# Reading an antibody interface with Campylobacter TonB

The target is the energy transducer TonB from Campylobacter: MTKSSSENSSLKSGENSSNIVYLKSNDELFIKIKNEIIKNVIYPKVAKRLGYQGVVKVEFILDKNGLKSYGLKSESSFNSLNEAAIQALKKASSNFPNVDKEYQISLDIAFKIK

The starting antibody Fv, numbered sequentially along each chain, is: VH: EVQLQQSGPELVKPGASVKMSCKASGYTFKLYLMHWVKQKPGQGLEWIGYIIAYDDEAKYNEKFKGKATLTSDKSSSTAYMELSSLTSEDSAVYYCARGILMRYWGQGTLVTVSA VL: DIVMTQSPATLSVTPGDRVSLSCRASQSEGINPHWYRQKSHESPRLLIKYVSTRVSGIPSRFSGSGSGSDFTLSINSVEPEDVGVYYCQNQRAYKITFGSGTKLEIK

The predicted pose of the binder on its target:
Amino acid sequence: MTKSSSENSSLKSGENSSNIVYLKSNDELFIKIKNEIIKNVIYPKVAKRLGYQGVVKVEFILDKNGLKSYGLKSESSFNSLNEAAIQALKKASSNFPNVDKEYQISLDIAFKIK
Amino acid sequence: EVQLQQSGPELVKPGASVKMSCKASGYTFKLYLMHWVKQKPGQGLEWIGYIIAYDDEAKYNEKFKGKATLTSDKSSSTAYMELSSLTSEDSAVYYCARGILMRYWGQGTLVTVSA
Amino acid sequence: DIVMTQSPATLSVTPGDRVSLSCRASQSEGINPHWYRQKSHESPRLLIKYVSTRVSGIPSRFSGSGSGSDFTLSINSVEPEDVGVYYCQNQRAYKITFGSGTKLEIK
């Protein structure tokens, strides 16, 4: 029996090393979720002006009833980036694709300036 | 370094309430999920629930609804659990644990309910 | 309600033995258990996540396997420091269920 796509994947949103198990049958689903999160990322103005950069890793559970559990898995050195990542996840969750299985997802959100 | 420091042991009477704490340090408290877990003496682990301090969302094991209340204080980076209407069945060690996969654990709080 | 049943309840071994700890779920769909070890007077420690993925810092003698409703934690060559109680744990939606536990002790 194929397990639901509860495993993590990364490197699409982050450049610092993070080992994520890919779910081959769900590559399209992961991309849709990742893209929804990324388009809701708002680089904090002060952080961008001061040159703050970093990678924030988020973790969450998505099932047929939407976003269930969430939080950071690891944080960057800058609190404003850390909070921006969670805000992006929460905002994106209202537009996640409907799913019929449970997914436990971890992904990197990179804040980079050019 | 991530640390979860739990409050000290409690000796309480049946029917009372107790509120214990889990003080977080070494990370941004409000951005991480916190679980609570019960372990009766010599017995296994039982999940109570979790709280996400970012939006104060708590979810409970149905068995503990009405028994446990999870709250947090972002300004002190502290998660709380209150147990009400205590009986001898509530005598246990109670743990807090951070993250969906419970990567980091507190040292536990012993609650002893005795007449 | 998923019940996670572990066997044996207690396993007495000699250092160097290869051991297998069983975890059986009451259903077979959506089960990807994690494994924890709790040493005496300590908090649990995560060893294996998602059936078979060893957590960083966990010795290679630990491995996990299984599918459906039957899962195994293997210790290739038991060391004295491996004494403790091992729990499998399933997470489904936001609900968490721990297994009954297997106590590993040295003869």
């Amino acid at each position: 029996m194929t397990k639901s796509s509860s495993e993590n994947s990364s490197l699409k949103s982050g450049e610092n090393s993070s080992n994520i198990v890919y779910l081959k049958s769900n590559d399209e689903l992961f991309i849709k979720i990742k893209n929804e999160i990324i388009k809701n990322v708002i680089y904090p103005k002060v952080a961008k002006r001061l040159g703050y950069q970093g990678v924030v890793k988020v973790e969450f559970i998505l099932d047929k009833n939407g976003l269930k559990s969430y939080g950071l898995k690891s944080e960057s050195s800058f609190n404003s980036l850390n909070e921006a990542a969670i805000q992006a996840l929460k905002k994106a969750s209202s537009n996640f694709p409907n799913v019929d299985k449970e997914y436990q997802i971890s992904l990197d959100i990179a804040f980079k300036i050019k | 370094e991530v640390q979860l420091q739990q409050s000290g042991p409690e000796l309480v009477k049946p029917g009372a309430s107790v509120k214990m704490s889990c003080k977080a340090s070494g990370y941004t408290f409000k951005l991480y999920l916190m679980h609570w877990v019960k372990q009766k003496p010599g017995q296994g682990l039982e999940w109570i629930g979790y709280i996400i301090a970012y939006d104060d969302e708590a979810k409970y094991n149905e068995k503990f609804k009405g028994k446990a209340t999870l709250t947090s204080d972002k300004s002190s980076s502290t998660a709380y659990m209150e147990l009400s209407s205590l009986t001898s069945e509530d005598s246990a060690v109670y743990y807090c644990a951070r993250g969906i996969l419970m990567r980091y654990w507190g040292q536990g709080t012993l609650v002893t309910v005795s007449a | 309600d998923i019940v996670m049943t572990q066997s044996p309840a207690t396993l007495s071994v000699t250092p160097g033995d290869r051991v297998s700890l069983s975890c059986r779920a009451s259903q077979s769909e959506g089960i990807n258990p994690h494994w924890y070890r709790q040493k005496s007077h300590e908090s649990p420690r995560l060893l294996i996540k998602y059936v078979s993925t060893r957590v960083s810092g966990i010795p290679s003698r630990f491995s996990g396997s299984g599918s459906g409703s039957d899962f195994t934690l293997s210790i290739n060559s038991v060391e004295p420091e491996d004494v403790g109680v091992y729990y499998c744990q399933n997470q489904r939606a936001y609900k968490i269920t721990f297994g009954s536990g297997t106590k590993l002790e040295i003869k």

All structures and binding outcomes here are computed predictions, with no affinity measurements behind them.

## Loops around target Ser69, Leu72 and Glu102

Heavy Tyr32 rests on target Leu72 and Glu75 and hydrogen-bonds to the latter's backbone. Light Gly30 has no steady contact, and light Ala93's backbone bonds to target Glu102. Should we expect heavy Tyr32Glu + light Gly30Trp + light Ala93Tyr to change binding?

Yes, predicted binding is far worse, with no reliable pose. A carboxylate beside target Glu75 may be repelled, but either new aromatic could also crowd the interface.

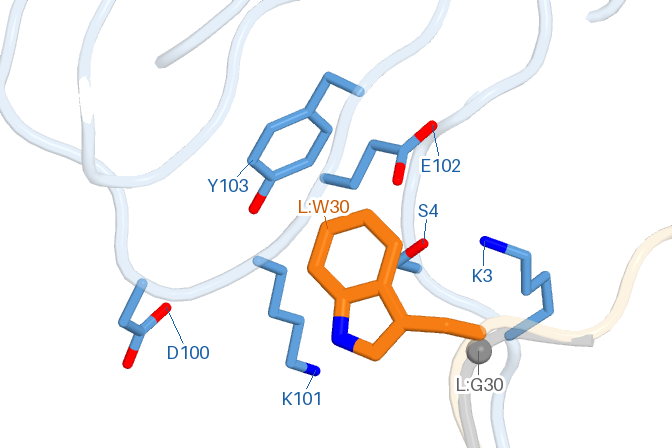
Light Gly30Trp is overlaid near target Lys101, Glu102 and Tyr103, with the old side chain gray, the new one orange and target residues blue. The close-ups each come from a single predicted structure, whose polar contacts are dashed; the discussion ignores those that don't recur across predictions.

Heavy Ile52 leans on target Tyr70, light Thr53 has no stable partner, and light Tyr94 grazes target Ser69. How would heavy Ile52Leu + light Thr53Ser + light Tyr94Trp change engagement?

They greatly weaken predicted engagement, and the candidate finds no dependable placement. Altered branching at heavy 52 or extra bulk at light 94 might spoil the fit.

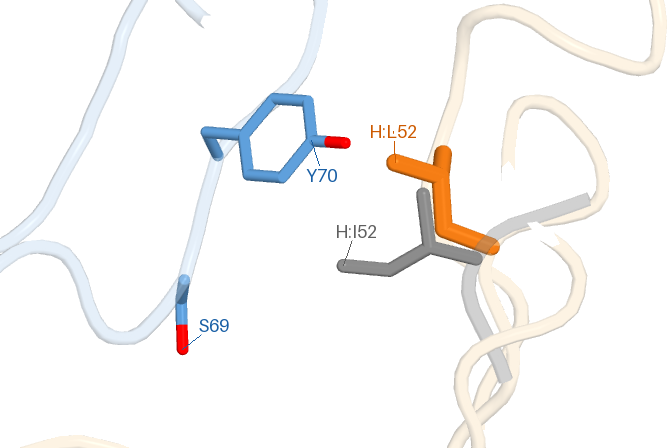
Heavy Ile52Leu appears with target Ser69 and Tyr70.

Heavy Leu33 sits against target Ser69. How does Leu33Phe stack up against the running best?

It falls far behind in the prediction, again without a trustworthy pose. A rigid ring probably needs more room than this spot offers.

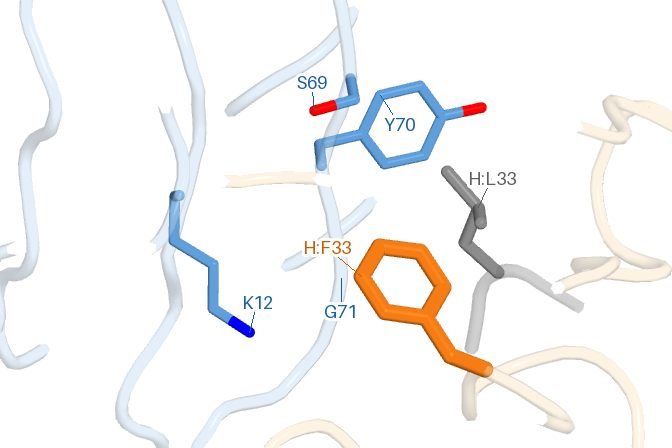
Heavy Leu33Phe appears with target Ser69, Tyr70 and Gly71.

## The light chain near target Tyr22, and heavy 55 and 101

Light Asn32 makes no lasting contact, while light Tyr50 hydrogen-bonds to target Gln104. Does light Asn32Lys + Tyr50Arg improve binding?

Yes, as modelled, and this candidate becomes the running best. Both new side chains lie against target Tyr22, and heavy Asp55 gains packing on target Tyr70. Long, cationic side chains can suit an aromatic ring, which may explain the pair's gain.

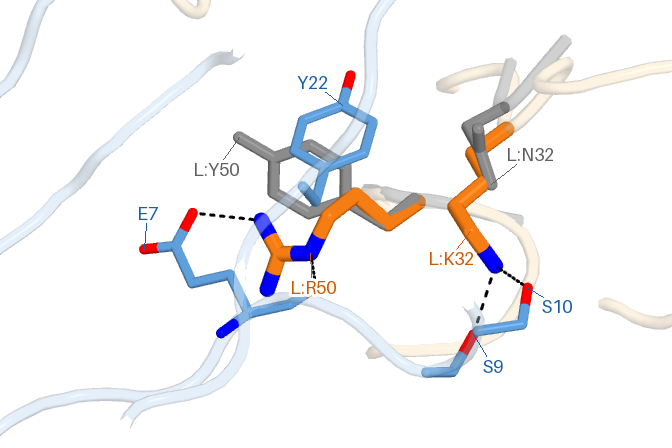
Light Asn32Lys + Tyr50Arg appears with target Glu7 and Tyr22.

Heavy Asp55 packs and hydrogen-bonds with target Tyr70 and forms a salt bridge with target Lys90. Light Lys32 meets target Tyr22, and light Gln91 skims target Ile20, Ile61 and Gln104. How should we rate heavy Asp55Ile + light Lys32His + light Gln91Ser?

It is very harmful by prediction, leaving the pose uncertain. Isoleucine cannot make aspartate's polar bonds, a plausible cost, though the light replacements may share the blame.

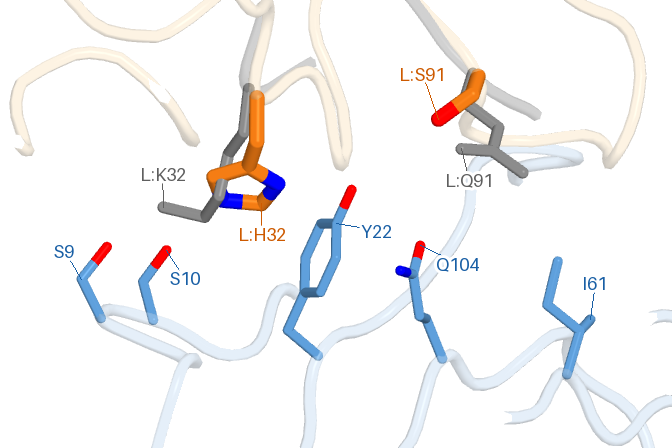
Light Lys32His + Gln91Ser is overlaid near target Tyr22, Ile61 and Gln104.

Heavy Leu101 and light Val51 lack steady partners, and light Gly30 brushes target Asn19 and Ile20. Should we expect heavy Leu101Asp + light Gly30Asn + light Val51Ala to leave binding intact, or change it?

Predicted binding changes for the better, and all three carry forward. Heavy Asp101 just reaches target Lys73, light Asn30 grazes target Tyr22, and light Ala51 stays out of contact. Charge attraction to the lysine may help, but such faint contacts single out no replacement.

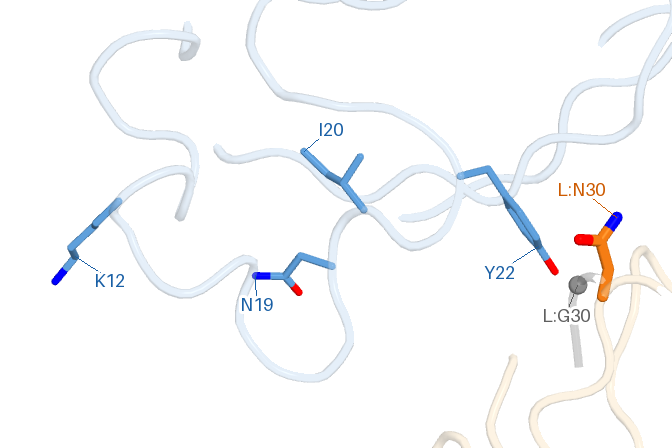
Light Gly30Asn appears with target Asn19, Ile20 and Tyr22.

Heavy Asp101 has only that glancing contact with target Lys73. How would Asp101Gly change engagement?

It weakens computed engagement, so aspartate stays. Glycine makes no steady contact, and it may both forfeit the attraction and loosen the CDR-H3 loop.

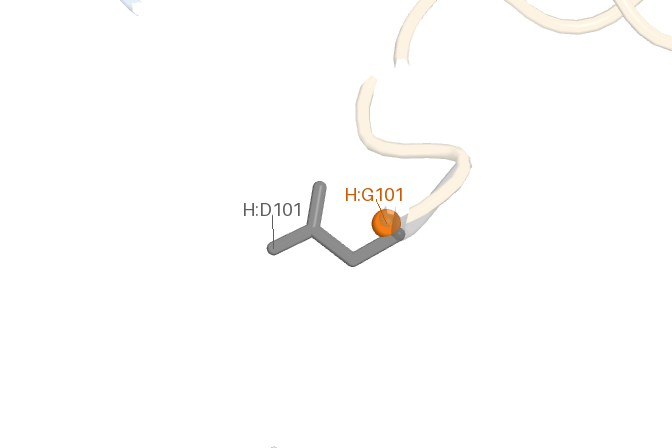
Heavy Asp101Gly is shown, with no target residue close enough to draw.

## Around target Lys68, Glu75 and Gln104

Light Tyr94, in CDR-L3, lightly touches target Ile61 and Ser69. How does Tyr94Ile compare with the running best?

It comes out ahead in the prediction and takes over. Isoleucine packs against target Lys68, so a compact hydrophobic group may fit along the lysine's carbon chain better than a ring does.

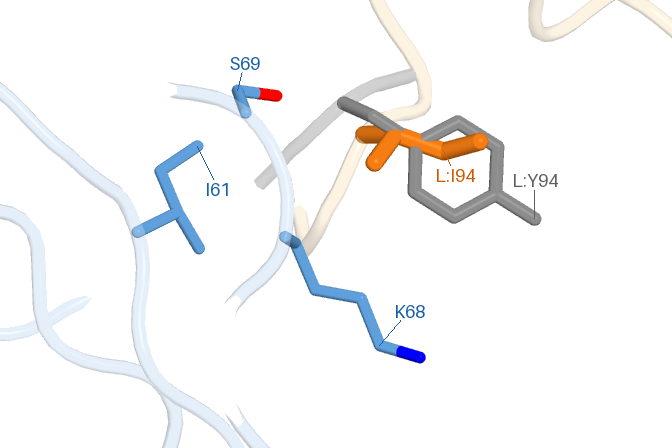
Light Tyr94Ile appears with target Ile61, Lys68 and Ser69.

Light Arg50 lies on target Tyr22, close to the like charge of target Lys73. Does the reversion Arg50Tyr improve binding?

No, it makes predicted binding much worse. Tyrosine packs on target Tyr22 and Gln104 and regains its hydrogen bond to the glutamine. However, heavy Leu33 and Ile100 lose their packing on target Ser69, and heavy Tyr50's hydrogen bond moves from that serine to the target Lys68 backbone. The local gain seems to cost the heavy chain its seating.

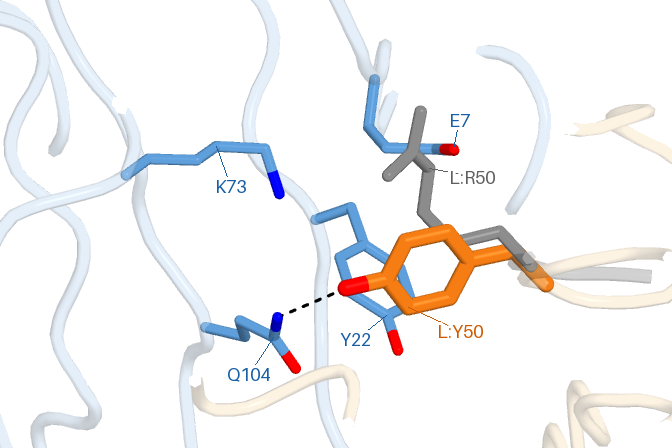
Light Arg50Tyr appears with target Tyr22, Lys73 and Gln104.

Heavy Thr28 hydrogen-bonds to target Glu75 and Asn79, while light Ala93 packs on target Glu102 and bonds to it through its own backbone. How should we rate heavy Thr28Val + light Ala93Leu?

It is most likely very harmful to binding. Valine merely rests on target Asn79, while leucine reaches target Glu59, Phe60, Ile61 and Gln104. The pose shifts, breaking heavy Leu31's and Tyr32's bonds to the target backbone. The missing hydroxyl, the added bulk or both could be responsible.

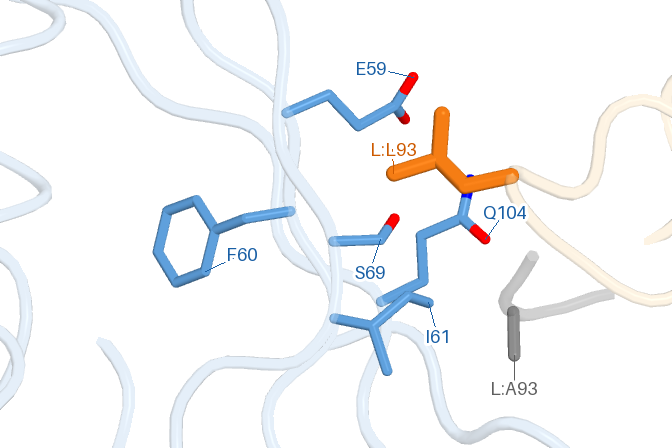
Light Ala93Leu appears with target Glu59, Phe60, Ile61 and Gln104.

## Target Ser69 and the neighboring helix

Heavy Leu33 still contacts target Ser69, and light His34 skims target Tyr22. Should we expect heavy Leu33Met + light His34Tyr to change binding?

Yes, for the worse, as computed. Methionine keeps the packing and tyrosine only grazes target Tyr22 and Gln104, but heavy Tyr50 loses its hydrogen bond to target Ser69. Either replacement might nudge that contact apart.

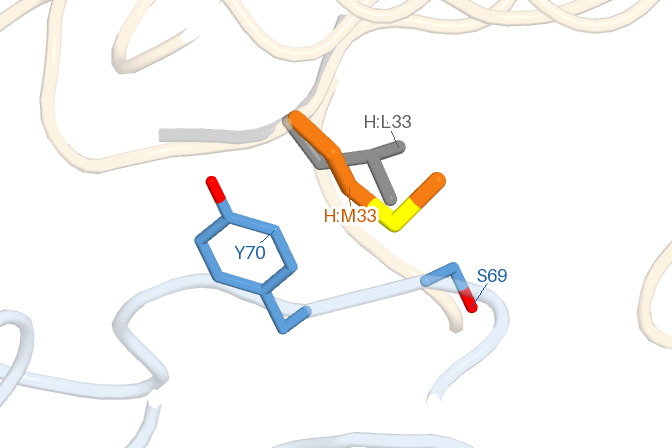
Heavy Leu33Met appears with target Ser69 and Tyr70.

How would heavy Leu33Val alone, at that same contact with target Ser69, change engagement?

It weakens predicted engagement. Valine scarcely reaches target Ser69 and Tyr70, and hydrogen bonds from heavy Tyr50 to target Ser69 and from heavy Asp101 to target Gln104 disappear. With both phenylalanine and valine behind leucine, the site appears selective for size and shape.

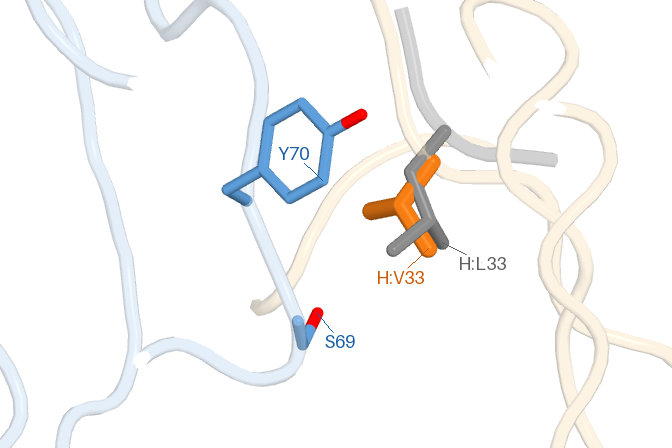
Heavy Leu33Val appears with target Ser69 and Tyr70.

Heavy Tyr54 covers target Tyr70 and the helical Ile86, while light framework Lys49 sits near target Lys73, a like charge. How does heavy Tyr54Lys + light Lys49Pro measure up to the running best?

It is predicted to trail far behind. The new lysine retains only target Ile86, proline has no steady partner, and the pose shifts, costing contacts with target Ser69 and Asn79. Losing the ring, adding charge near target Lys90 or distorting the framework could each outweigh any relieved repulsion.

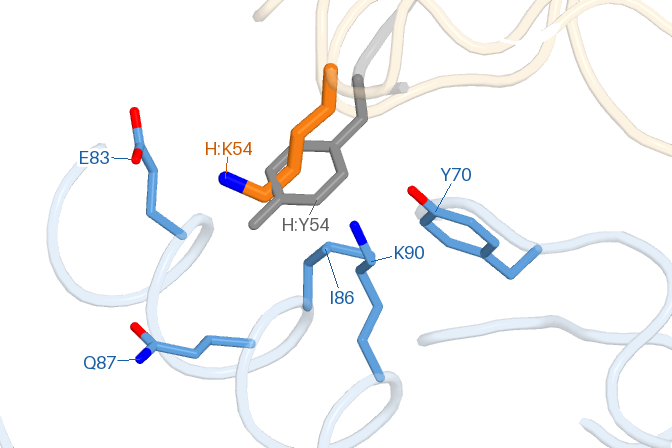
Heavy Tyr54Lys appears with target Tyr70, Glu83, Ile86 and Lys90.

## The rim at target Glu75 and Asn19

Heavy Tyr27, in CDR-H1, only brushes target Glu75. Does Tyr27Phe improve binding?

Yes, by prediction, and it becomes the running best. Phenylalanine makes the same faint touch, so the contacts do not explain the gain.

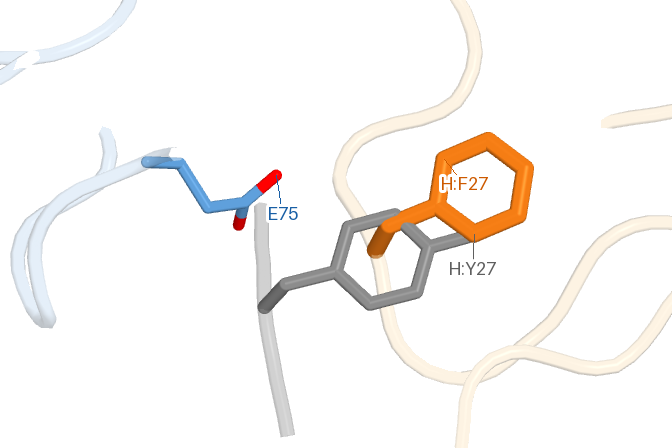
Heavy Tyr27Phe appears with target Glu75.

Light Asn30 now grazes target Asn19. How should we rate Asn30Ser?

It is most likely neutral for binding, and asparagine stays. Serine's backbone bonds to target Asn19, but light Glu29 loses its equivalent bond and heavy Thr28 loses its bond to target Asn79. The changes may roughly cancel.

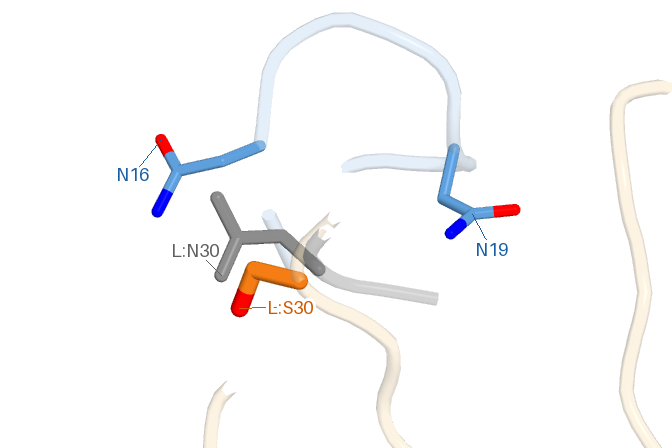
Light Asn30Ser appears with target Asn16 and Asn19.

## What TonB wants from a binder

The best design overall carries heavy Tyr27Phe + Leu101Asp and light Gly30Asn + Asn32Lys + Tyr50Arg + Val51Ala + Tyr94Ile. It is predicted to bind far better than the start, with a confidently modelled interface.

Its sequence is: VH: EVQLQQSGPELVKPGASVKMSCKASGFTFKLYLMHWVKQKPGQGLEWIGYIIAYDDEAKYNEKFKGKATLTSDKSSSTAYMELSSLTSEDSAVYYCARGIDMRYWGQGTLVTVSA VL: DIVMTQSPATLSVTPGDRVSLSCRASQSENIKPHWYRQKSHESPRLLIKRASTRVSGIPSRFSGSGSGSDFTLSINSVEPEDVGVYYCQNQRAIKITFGSGTKLEIK

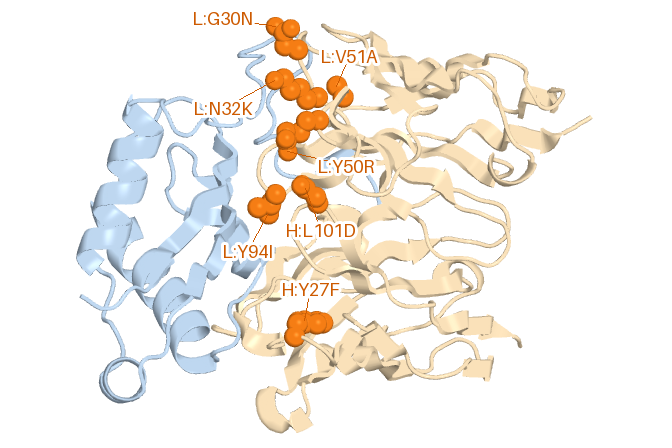
The final complex shows the target in pale blue, the binder in pale orange and the changed side chains as orange spheres.

The predictions favor a heavy chain seated on the target strand around Ser69 to Leu72. Heavy Leu33 and Ile100 supply aliphatic packing at target Ser69, and heavy Tyr50 adds a hydrogen bond that several weaker candidates lose. Heavy Ile52 and Tyr54 cover target Tyr70, while heavy Leu31 pairs its backbone with target Leu72. Around this core, heavy Thr28 and Tyr32 offer hydrogen bonds to target Glu75, and heavy Lys30 and Asp55 complement the charges of target Glu83 and Lys90. Most of these positions are retained without having been tested singly.

Single replacements favor leucine at heavy 33, aspartate over glycine at heavy 101 and phenylalanine over tyrosine at heavy 27. On the light chain they favor isoleucine over tyrosine at 94, and arginine over tyrosine at 50, where it joins light Lys32 against target Tyr22. Light 30 accepts either asparagine or serine.

The predictions argue against resizing heavy 33 and, less certainly, against enlarging light 93 or stripping the polar groups from heavy 28 and 55. Above all, they disfavor new local contacts that come at the expense of the heavy chain's hold on the target strand.